Mutating a nanobody against an Acinetobacter BLUF domain protein

The target was a BLUF domain-containing protein from Acinetobacter shaoyimingii, and the sequence used may be just one domain of it. BLUF domains are known as flavin-binding sensors of blue light.

Target sequence: MLYQFCYCSTASTKPPEIFDDLRSILTEAYHFNHYHEISGVLYYADGYFFQCVEGEKQHLDQLVEKLKKDQRHKDLKFYGFKIIAERNFAAWKMKYVARHSEIKTYLSDLGFDSFNLNDLDDDAIDILLDILIKADDQPLKSPD

The binder was a nanobody (VHH) of 112 residues, numbered sequentially along the chain and not by an antibody scheme.

Starting binder sequence: EVQLVESGGGLVQAGGSLRLSCVASGIDIEYRMMAWYRQPPGNERDWVATIDGDTTYYADSVKGRFTVSRDNAKNTLYLQMNSLEPEDTATYYCWDFLLNIWGQGTLVTVSS

This is the structural model for those sequences.
């Protein structure tokens, strides 16, 4: 049974420390996701994270517990699990999307004047996810 | 092979301006997270500015004086430095986040 969950959170650090945190997060996510056959996407903008992951429920439950203990972010908002028929991010252990202008324009058109991902409702999350699915990939170079 | 090559450094008097260039090859810089760092003589490398997509971030010491930008057609990252001070004297490096690669640097010397 293939599951998906999404979450938003607030970064604990600011520039420049956030850039070191972001690299370590992506590297750790790549390795964890590779080992557990998880795929997903990470989006960071203006102090906020959004992540969507796909895989077996048991492994996603492990990831949720890791996320709750991770000090590099706070104010976690989980959108729950849903069953999916197919992976949306099968080519990536963790896709990183940097299409900030496109995403910001979309959110502005919906009436959001700040880029606070924690303010998004379920419908906005579904549309954000569709944008992230369709975005050109910018794969993180594997450390190994 | 991916390379970043900085240029535009030189000697400038305090209060002057200088524009640094970082020409990338082997990658397309559009939307990439890239940054400028600097290493003052005898000191550690310090963060100066980051561009991620079209969002920019600046160290407090350069905010209002420096501007990071890119020209996608030339595959070049820029650092416009205005109101230069002697403490801005450093070797300036271009950096790509995803590949974690650096250029060889360009020296800026600001005389009083």
């Amino acid at each position: 049974m293939l599951y998906q969950f999404c979450y938003c959170s607030t970064a604990s650090t600011k520039p420049p420390e956030i850039f070191d945190d972001l690299r370590s997060i992506l590297t750790e996510a790549y390795h964890f996701n590779h080992y557990h056959e998880i795929s997903g996407v990470l989006y960071y903008a203006d102090g906020y994270f959004f992540q969507c992951v796909e895989g077996e429920k048991q492994h996603l439950d492990q990831l949720v517990e890791k996320l709750k203990k991770d000090q590099r972010h706070k104010d976690l908002k989980f959108y729950g699990f849903k069953i999916i028929a197919e992976r949306n991010f099968a080519a990536w252990k963790m896709k990183y999307v940097a299409r900030h202008s496109e995403i910001k324009t979309y959110l502005s058109d919906l009436g959001f004047d700040s880029f606070n991902l924690n303010d998004l409702d379920d419908d906005a999350i579904d549309i954000l996810l569709d944008i992230l699915i369709k975005a050109d990939d910018q794969p993180l170079k594997s450390p190994d | 092979e991916v390379q970043l090559v900085e240029s535009g450094g030189g000697l400038v008097q305090a209060g002057g301006s200088l524009r640094l260039s970082c020409v990338a090859s082997g990658i397309d810089i559009e939307y990439r997270m890239m940054a400028w760092y600097r290493q003052p003589p005898g000191n550690e490398r310090d963060w100066v500015a980051t561009i991620d997509g079209d969002t920019t971030y600046y160290a407090d010491s350069v905010k209002g004086r420096f501007t990071v930008s890119r020209d996608n057609a030339k595959n070049t990252l820029y650092l416009q430095m205005n109101s230069l001070e002697p403490e801005d004297t450093a070797t300036y490096y271009c950096w790509d986040f995803l590949l974690n690669i650096w250029g060889q640097g360009t020296l800026v010397t600001v005389s009083s």

The starting site took in the target's helical residues F19, L22 and R23, the nearby prolines P15 and P16, and the C-terminal loop from Q138 to K141. All structures and outcomes here were computed, not measured, with each effect judged by comparing predicted interfaces. Each mutant was made from the running best and compared with it, beginning with the starting design.

Mutant 1. F97S changed a CDR3 phenylalanine that lay against target L22, R23 and L26 and hydrogen bonded to R23 through its backbone. Predicted affinity decreased sharply, and the mutation was dropped. The model could not place the mutant with confidence. Serine keeps the backbone but has almost no nonpolar surface, so the likely loss was the ring's cover over two leucines and the arginine's aliphatic stem.

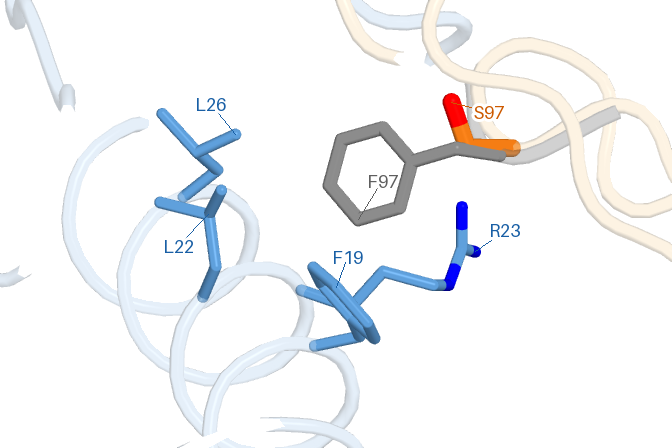
F97S near target F19, L22, R23 and L26, overlaid on the earlier design's pose, with the old side chain gray, the new one orange and target residues blue. Here and below, any dashes link polar atoms that lie close in one sampled model; the description keeps to bonds found in a majority of the models.

Mutant 2. Y31H and M33W were both in CDR1, where Y31 had rested on target R99 and M33 on target F19. The pair came out far behind in the prediction. No reliable pose emerged. A rigid tryptophan may not have fitted where the flexible methionine had, but the smaller ring at 31 could also have been responsible.

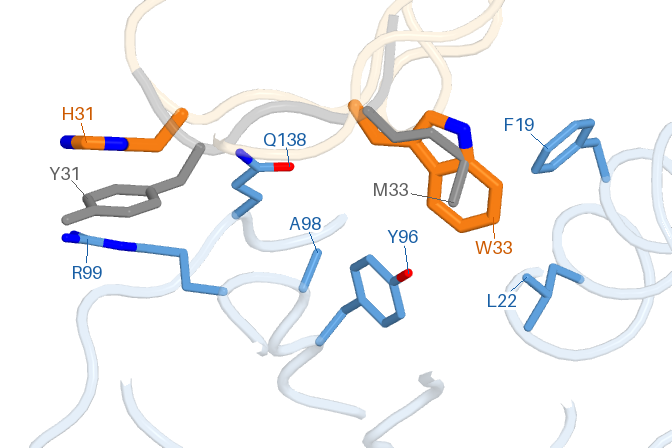
M33W and Y31H with target F19, L22, Y96, A98, R99 and Q138.

Mutant 3. T55H and Y57F in CDR2 were combined with N100Q in CDR3. Binder T55 had grazed target D46, Y57 had lain on target P15, and N100 had leaned on target R23. This set was computed to be strongly unfavorable, and its placement was uncertain. Two of the mutations were chemically mild, removing a hydroxyl and adding a methylene, but the loss could not be assigned to any one of the three.

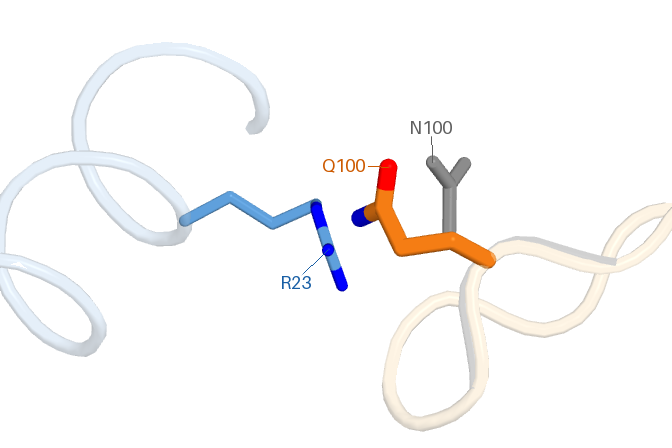
N100Q beside target R23, overlaid on the earlier design's pose.

Mutant 4. Y57H replaced the tyrosine on target P15, and L98I replaced a CDR3 leucine that touched target Y96, Q138 and L140. The mutant ranked about level with the running best and was not kept. H57 still lay on P15, suggesting that a smaller flat ring could serve against the proline. I98 kept the contact with Y96, lost the other two, and formed a backbone-to-backbone hydrogen bond with target K141, possibly an even trade.

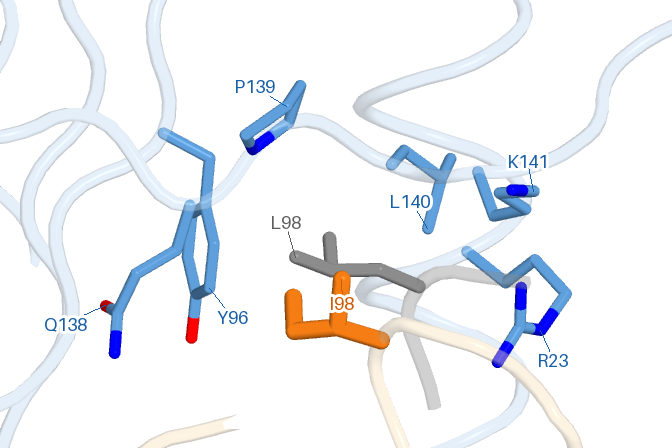
L98I with target R23, Y96, Q138, P139, L140 and K141.

Mutant 5. D52N, D54F and L98N were made together. In CDR2, D52 had only brushed target Y44 and D54 had no persistent contact, while L98 sat against target Y96, Q138 and L140. The mutant was expected to be a much weaker binder, and it had no dependable pose. A polar amide in the leucine's largely nonpolar surroundings was a plausible cause, although the CDR2 mutations were not tested apart from it.

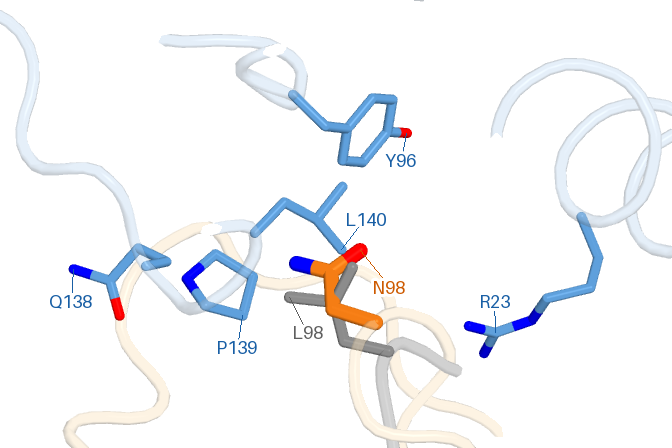
L98N with target R23, Y96, Q138, P139 and L140.

Mutant 6. T50H and Y57L altered two CDR2 residues, the threonine on target F19 and the tyrosine on target P15. The mutant ranked far lower, with no well-defined position on the target. Histidine may have been too polar or awkwardly shaped next to F19, and leucine offered the proline no flat face. Either could have accounted for the result.

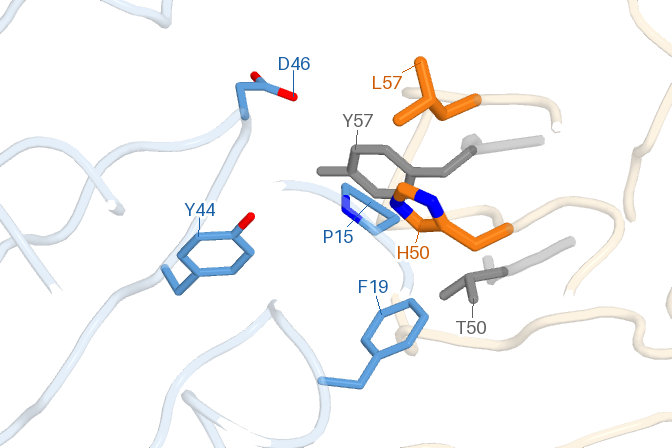
Y57L and T50H with target P15, F19, Y44 and D46.

Mutant 7. R32H, T50M and D54Q replaced a CDR1 arginine that skimmed target Q138, the threonine on target F19, and an aspartate with no regular partner. Predicted affinity was essentially unchanged, so the starting design remained the running best. H32 made no lasting contact, M50 reached target P15 as well as F19, and Q54 hydrogen bonded to target K104. Binder L98 also picked up target P139. Position 50 evidently had room for a longer nonpolar chain, but the contacts did not explain why these additions brought no gain.

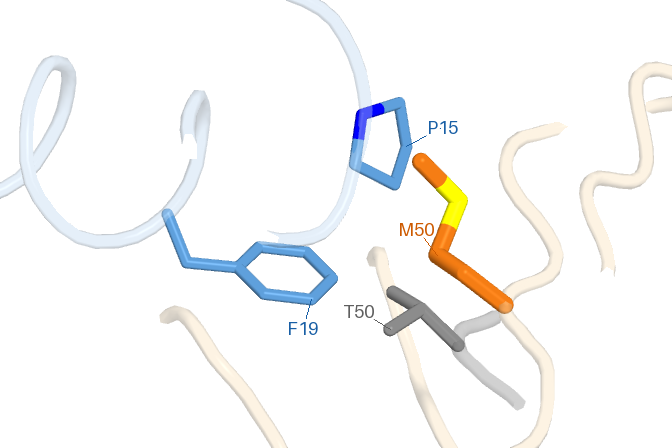
T50M with target P15 and F19.

Mutant 8. G53V, Y57L and L98T changed a CDR2 glycine with no stable contact, the tyrosine on target P15, and the leucine on target Y96, Q138 and L140. The combination was computed to be highly unfavorable. The model settled on no clear complex. Valine may have constrained the loop, while the other two mutations removed a ring and reduced nonpolar bulk, so there were several possible causes.

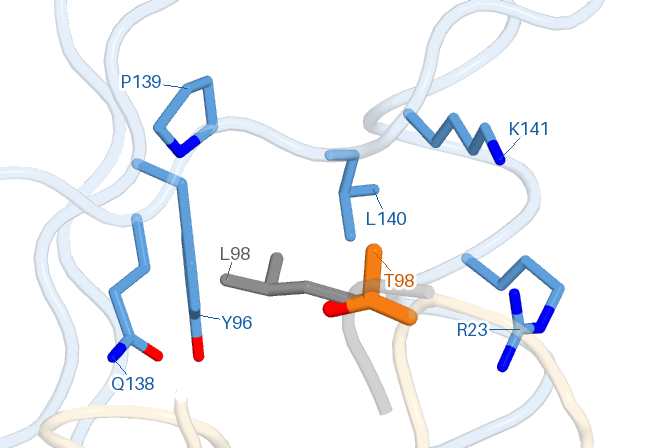
L98T with target R23, Y96, Q138, P139, L140 and K141.

Mutant 9. Y57V alone replaced the tyrosine lying on target P15. The mutant came out behind in the prediction, and its pose was uncertain. Aromatic rings stack well on proline, and a short, branched valine probably could not reproduce that contact. This fitted the tolerance of histidine in mutant 4, though mutant 3 left open whether phenylalanine would do.

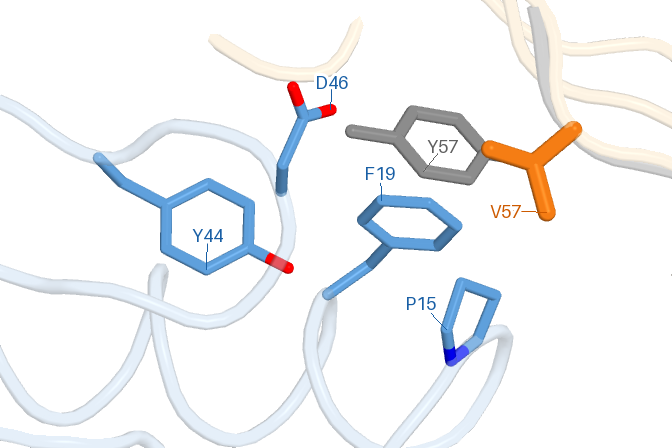
Y57V with target P15, F19, Y44 and D46, overlaid on the earlier design's pose.

Mutant 10. M33I exchanged the methionine on target F19 for another hydrophobic residue of similar size. Predicted affinity decreased steeply, and no trustworthy pose remained. Shape therefore seemed to matter here. Methionine is unbranched and can bend around an aromatic ring, whereas isoleucine carries its bulk close to the backbone. The tryptophan in mutant 2 lacked that flexibility too.

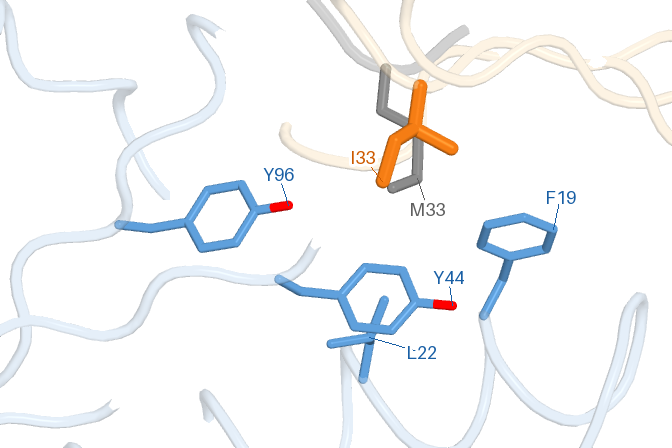
M33I with target F19, L22, Y44 and Y96.

Mutant 11. T50P, D52E and L99Q replaced the threonine on target F19, the aspartate at the edge of target Y44, and a CDR3 leucine resting on target K141. The mutant ranked higher and became the running best, carrying all three mutations forward. P50 touched both P15 and F19 on the target. The longer E52 lay against P15 and Y44 and hydrogen bonded to Y44 and the backbone of target D46, despite sitting near that residue's negative charge. Q99 kept only a glancing contact with K141, and framework residue W47 lost its contact with P15. Since M50 had reached the same two residues without a net gain, the glutamate's bonds were an attractive explanation, but no mutant isolated them.

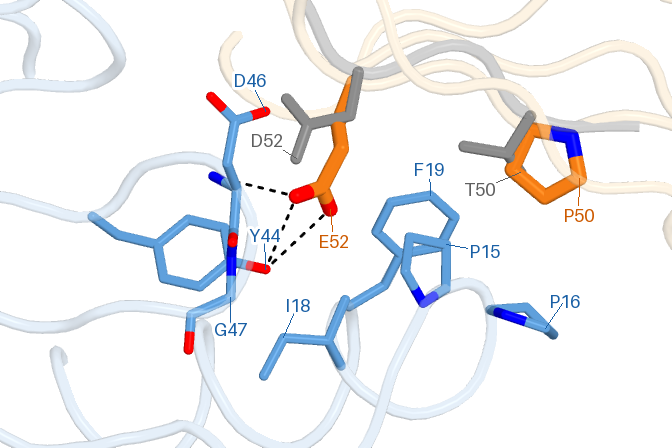
D52E and T50P with target P15, P16, I18, F19, Y44, D46 and G47, with the old binder overlaid on the new pose.

Mutant 12. G53Q added a side chain where the glycine, in the running best, only just reached target R99. The mutation was computed to be strongly favorable and was carried forward. Q53 fitted against target A45, H100 and F115. It hydrogen bonded to H100 and made two bonds with target D46, one through its own backbone and one to the backbone of D46. Binder Y31 moved from target R99 to K104 and F115. E52 now lay against D46 but lost its bond to that backbone, and M33 lost a contact with target L22. The glutamine probably filled unused space while supplying a polar tip, something the valine in mutant 8 could not have done.

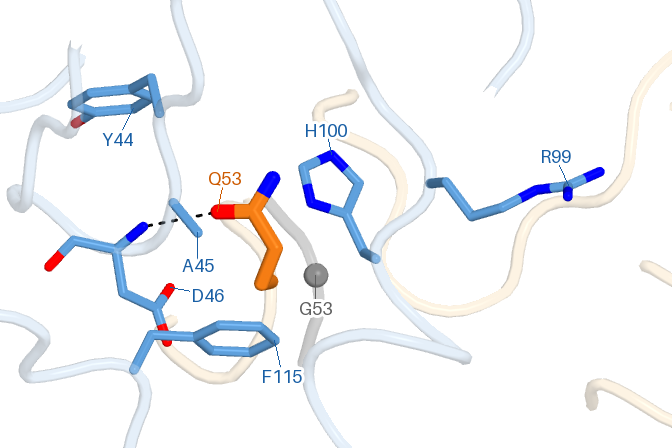
G53Q with target Y44, A45, D46, R99, H100 and F115.

Mutant 13. E30M, Y57L and W95L touched all three CDRs. E30 had been marginally in contact with target S101, Y57 lay on target K14 and P15, and W95 lay on target F19. The mutant was expected to be a far weaker binder and could not be docked with confidence. Removing two aromatic rings from the P15 and F19 patch was the likely reason. Y57L had now appeared in three poorly ranked mutants, though never alone.

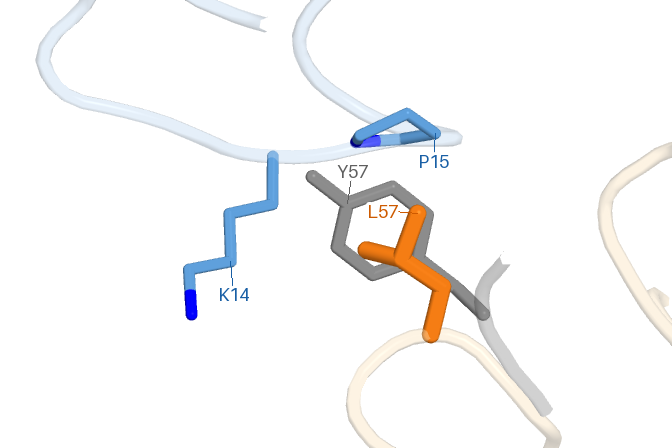
Y57L with target K14 and P15, overlaid on the earlier design's pose.

Mutant 14. D54N was paired with F97L. By now D54 formed a salt bridge with target K104 and a backbone hydrogen bond to target D46, whose like charge was close by. F97 covered target F19, L22, R23 and L140, with its backbone bonded to R23. The pair came out well behind in the prediction, by a large margin. The pose shifted, N54 held no consistent contact, and L97 kept only its packing against F19 and R23. Binder Y31 also came away from target S101, K104 and F115. Given mutant 1, the missing ring was a likely contributor, though the lost salt bridge may have added to it.

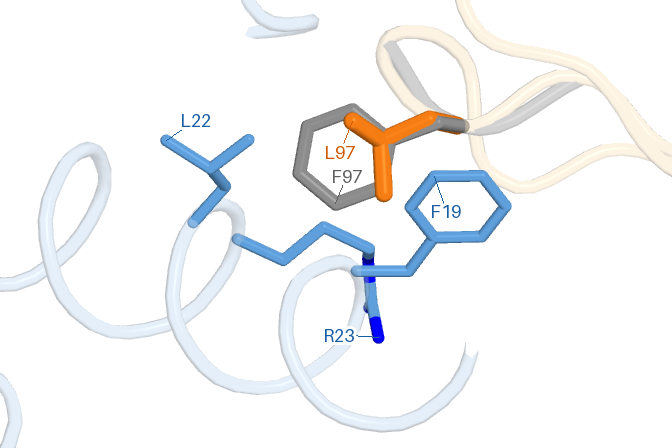
F97L with target F19, L22 and R23, with the old binder overlaid on the new pose.

Mutant 15. Y31I and E52D replaced a tyrosine that spread over target H100, S101, K104 and F115 and a glutamate that touched target P15, Y44 and D46 and hydrogen bonded to Y44. The mutant ranked much lower, and its binding mode was unresolved. Aspartate may have fallen short of Y44 while keeping its charge near D46, and isoleucine probably covered less than the ring had. The two effects could not be separated.

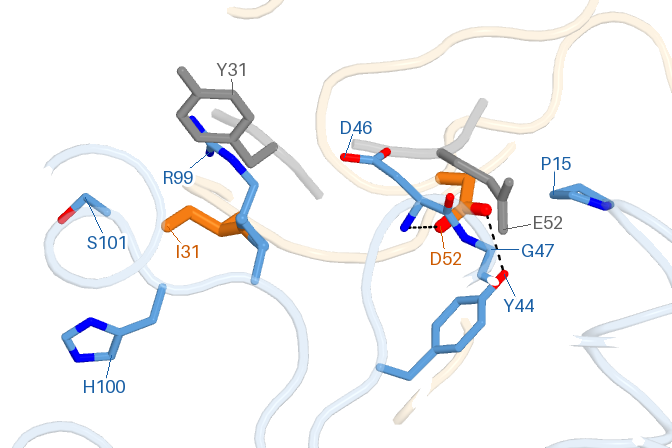
E52D and Y31I with target P15, Y44, D46, G47, R99, H100 and S101.

Mutant 16. D54L and L98I replaced the aspartate that bridged to target K104 beside target D46, and the leucine that touched target Y96, Q138 and L140 and was now backbone-bonded to target K141. Predicted affinity increased, and both mutations were kept. L54 retained the backbone hydrogen bond to D46 and nestled against D46, K104 and F115, while binder T55 gained two hydrogen bonds to D46. I98 lost Y96 but kept the other contacts. L98I had been part of a neutral pair in mutant 4, which pointed to position 54 without proving it. Nonpolar packing and relief of charge repulsion may together have outweighed the salt bridge. The asparagine of mutant 14 had also removed the charge but offered no such packing.

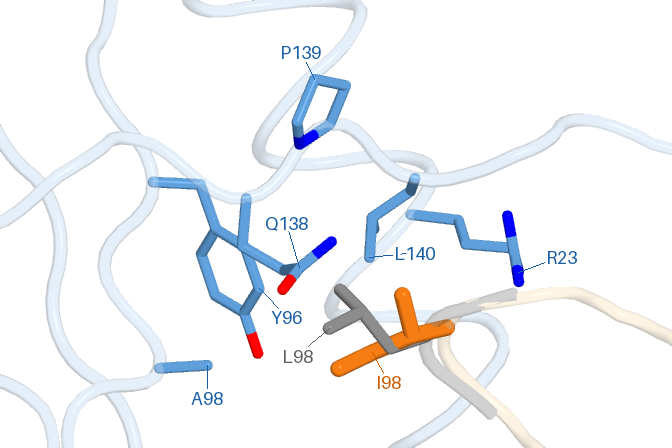
L98I with target R23, Y96, A98, Q138, P139 and L140.

Mutant 16 was the best design overall, carrying T50P, D52E, G53Q, D54L, L98I and L99Q. It ranked far higher than the starting design, and its interface was predicted with confidence.

Final binder sequence: EVQLVESGGGLVQAGGSLRLSCVASGIDIEYRMMAWYRQPPGNERDWVAPIEQLTTYYADSVKGRFTVSRDNAKNTLYLQMNSLEPEDTATYYCWDFIQNIWGQGTLVTVSS

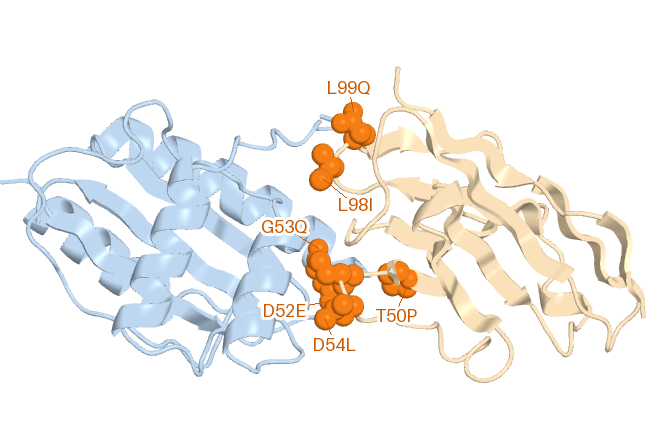
The whole final complex, with the target pale blue, the binder pale orange and the side chains that differ from the start as orange spheres.

The predictions favored a binder that covered the target's P15, F19, L22 and R23 with rings and well-shaped nonpolar side chains. Single mutants supported phenylalanine at binder position 97, flexible methionine at 33 and tyrosine at 57, where histidine also seemed tolerable. Proline at 50 and tryptophan at 95 completed this patch, and leucine or isoleucine at 98 suited the target's C-terminal loop near L140, though that evidence came from combined mutations.

Around target Y44, D46, H100 and F115, the predictions favored side chains with reach and hydrogen bonding ability. Glutamine at binder position 53 had the clearest support. It was accompanied by glutamate at 52 to reach Y44, threonine at 55 to bond with D46, and leucine at 54 and tyrosine at 31 beside K104. The changes to avoid were serine at 97, valine at 57 and isoleucine at 33. With less certainty, the predictions also disfavored leucine in place of the interface rings, small polar residues at 98, and a short aspartate at 52 or 54 near target D46.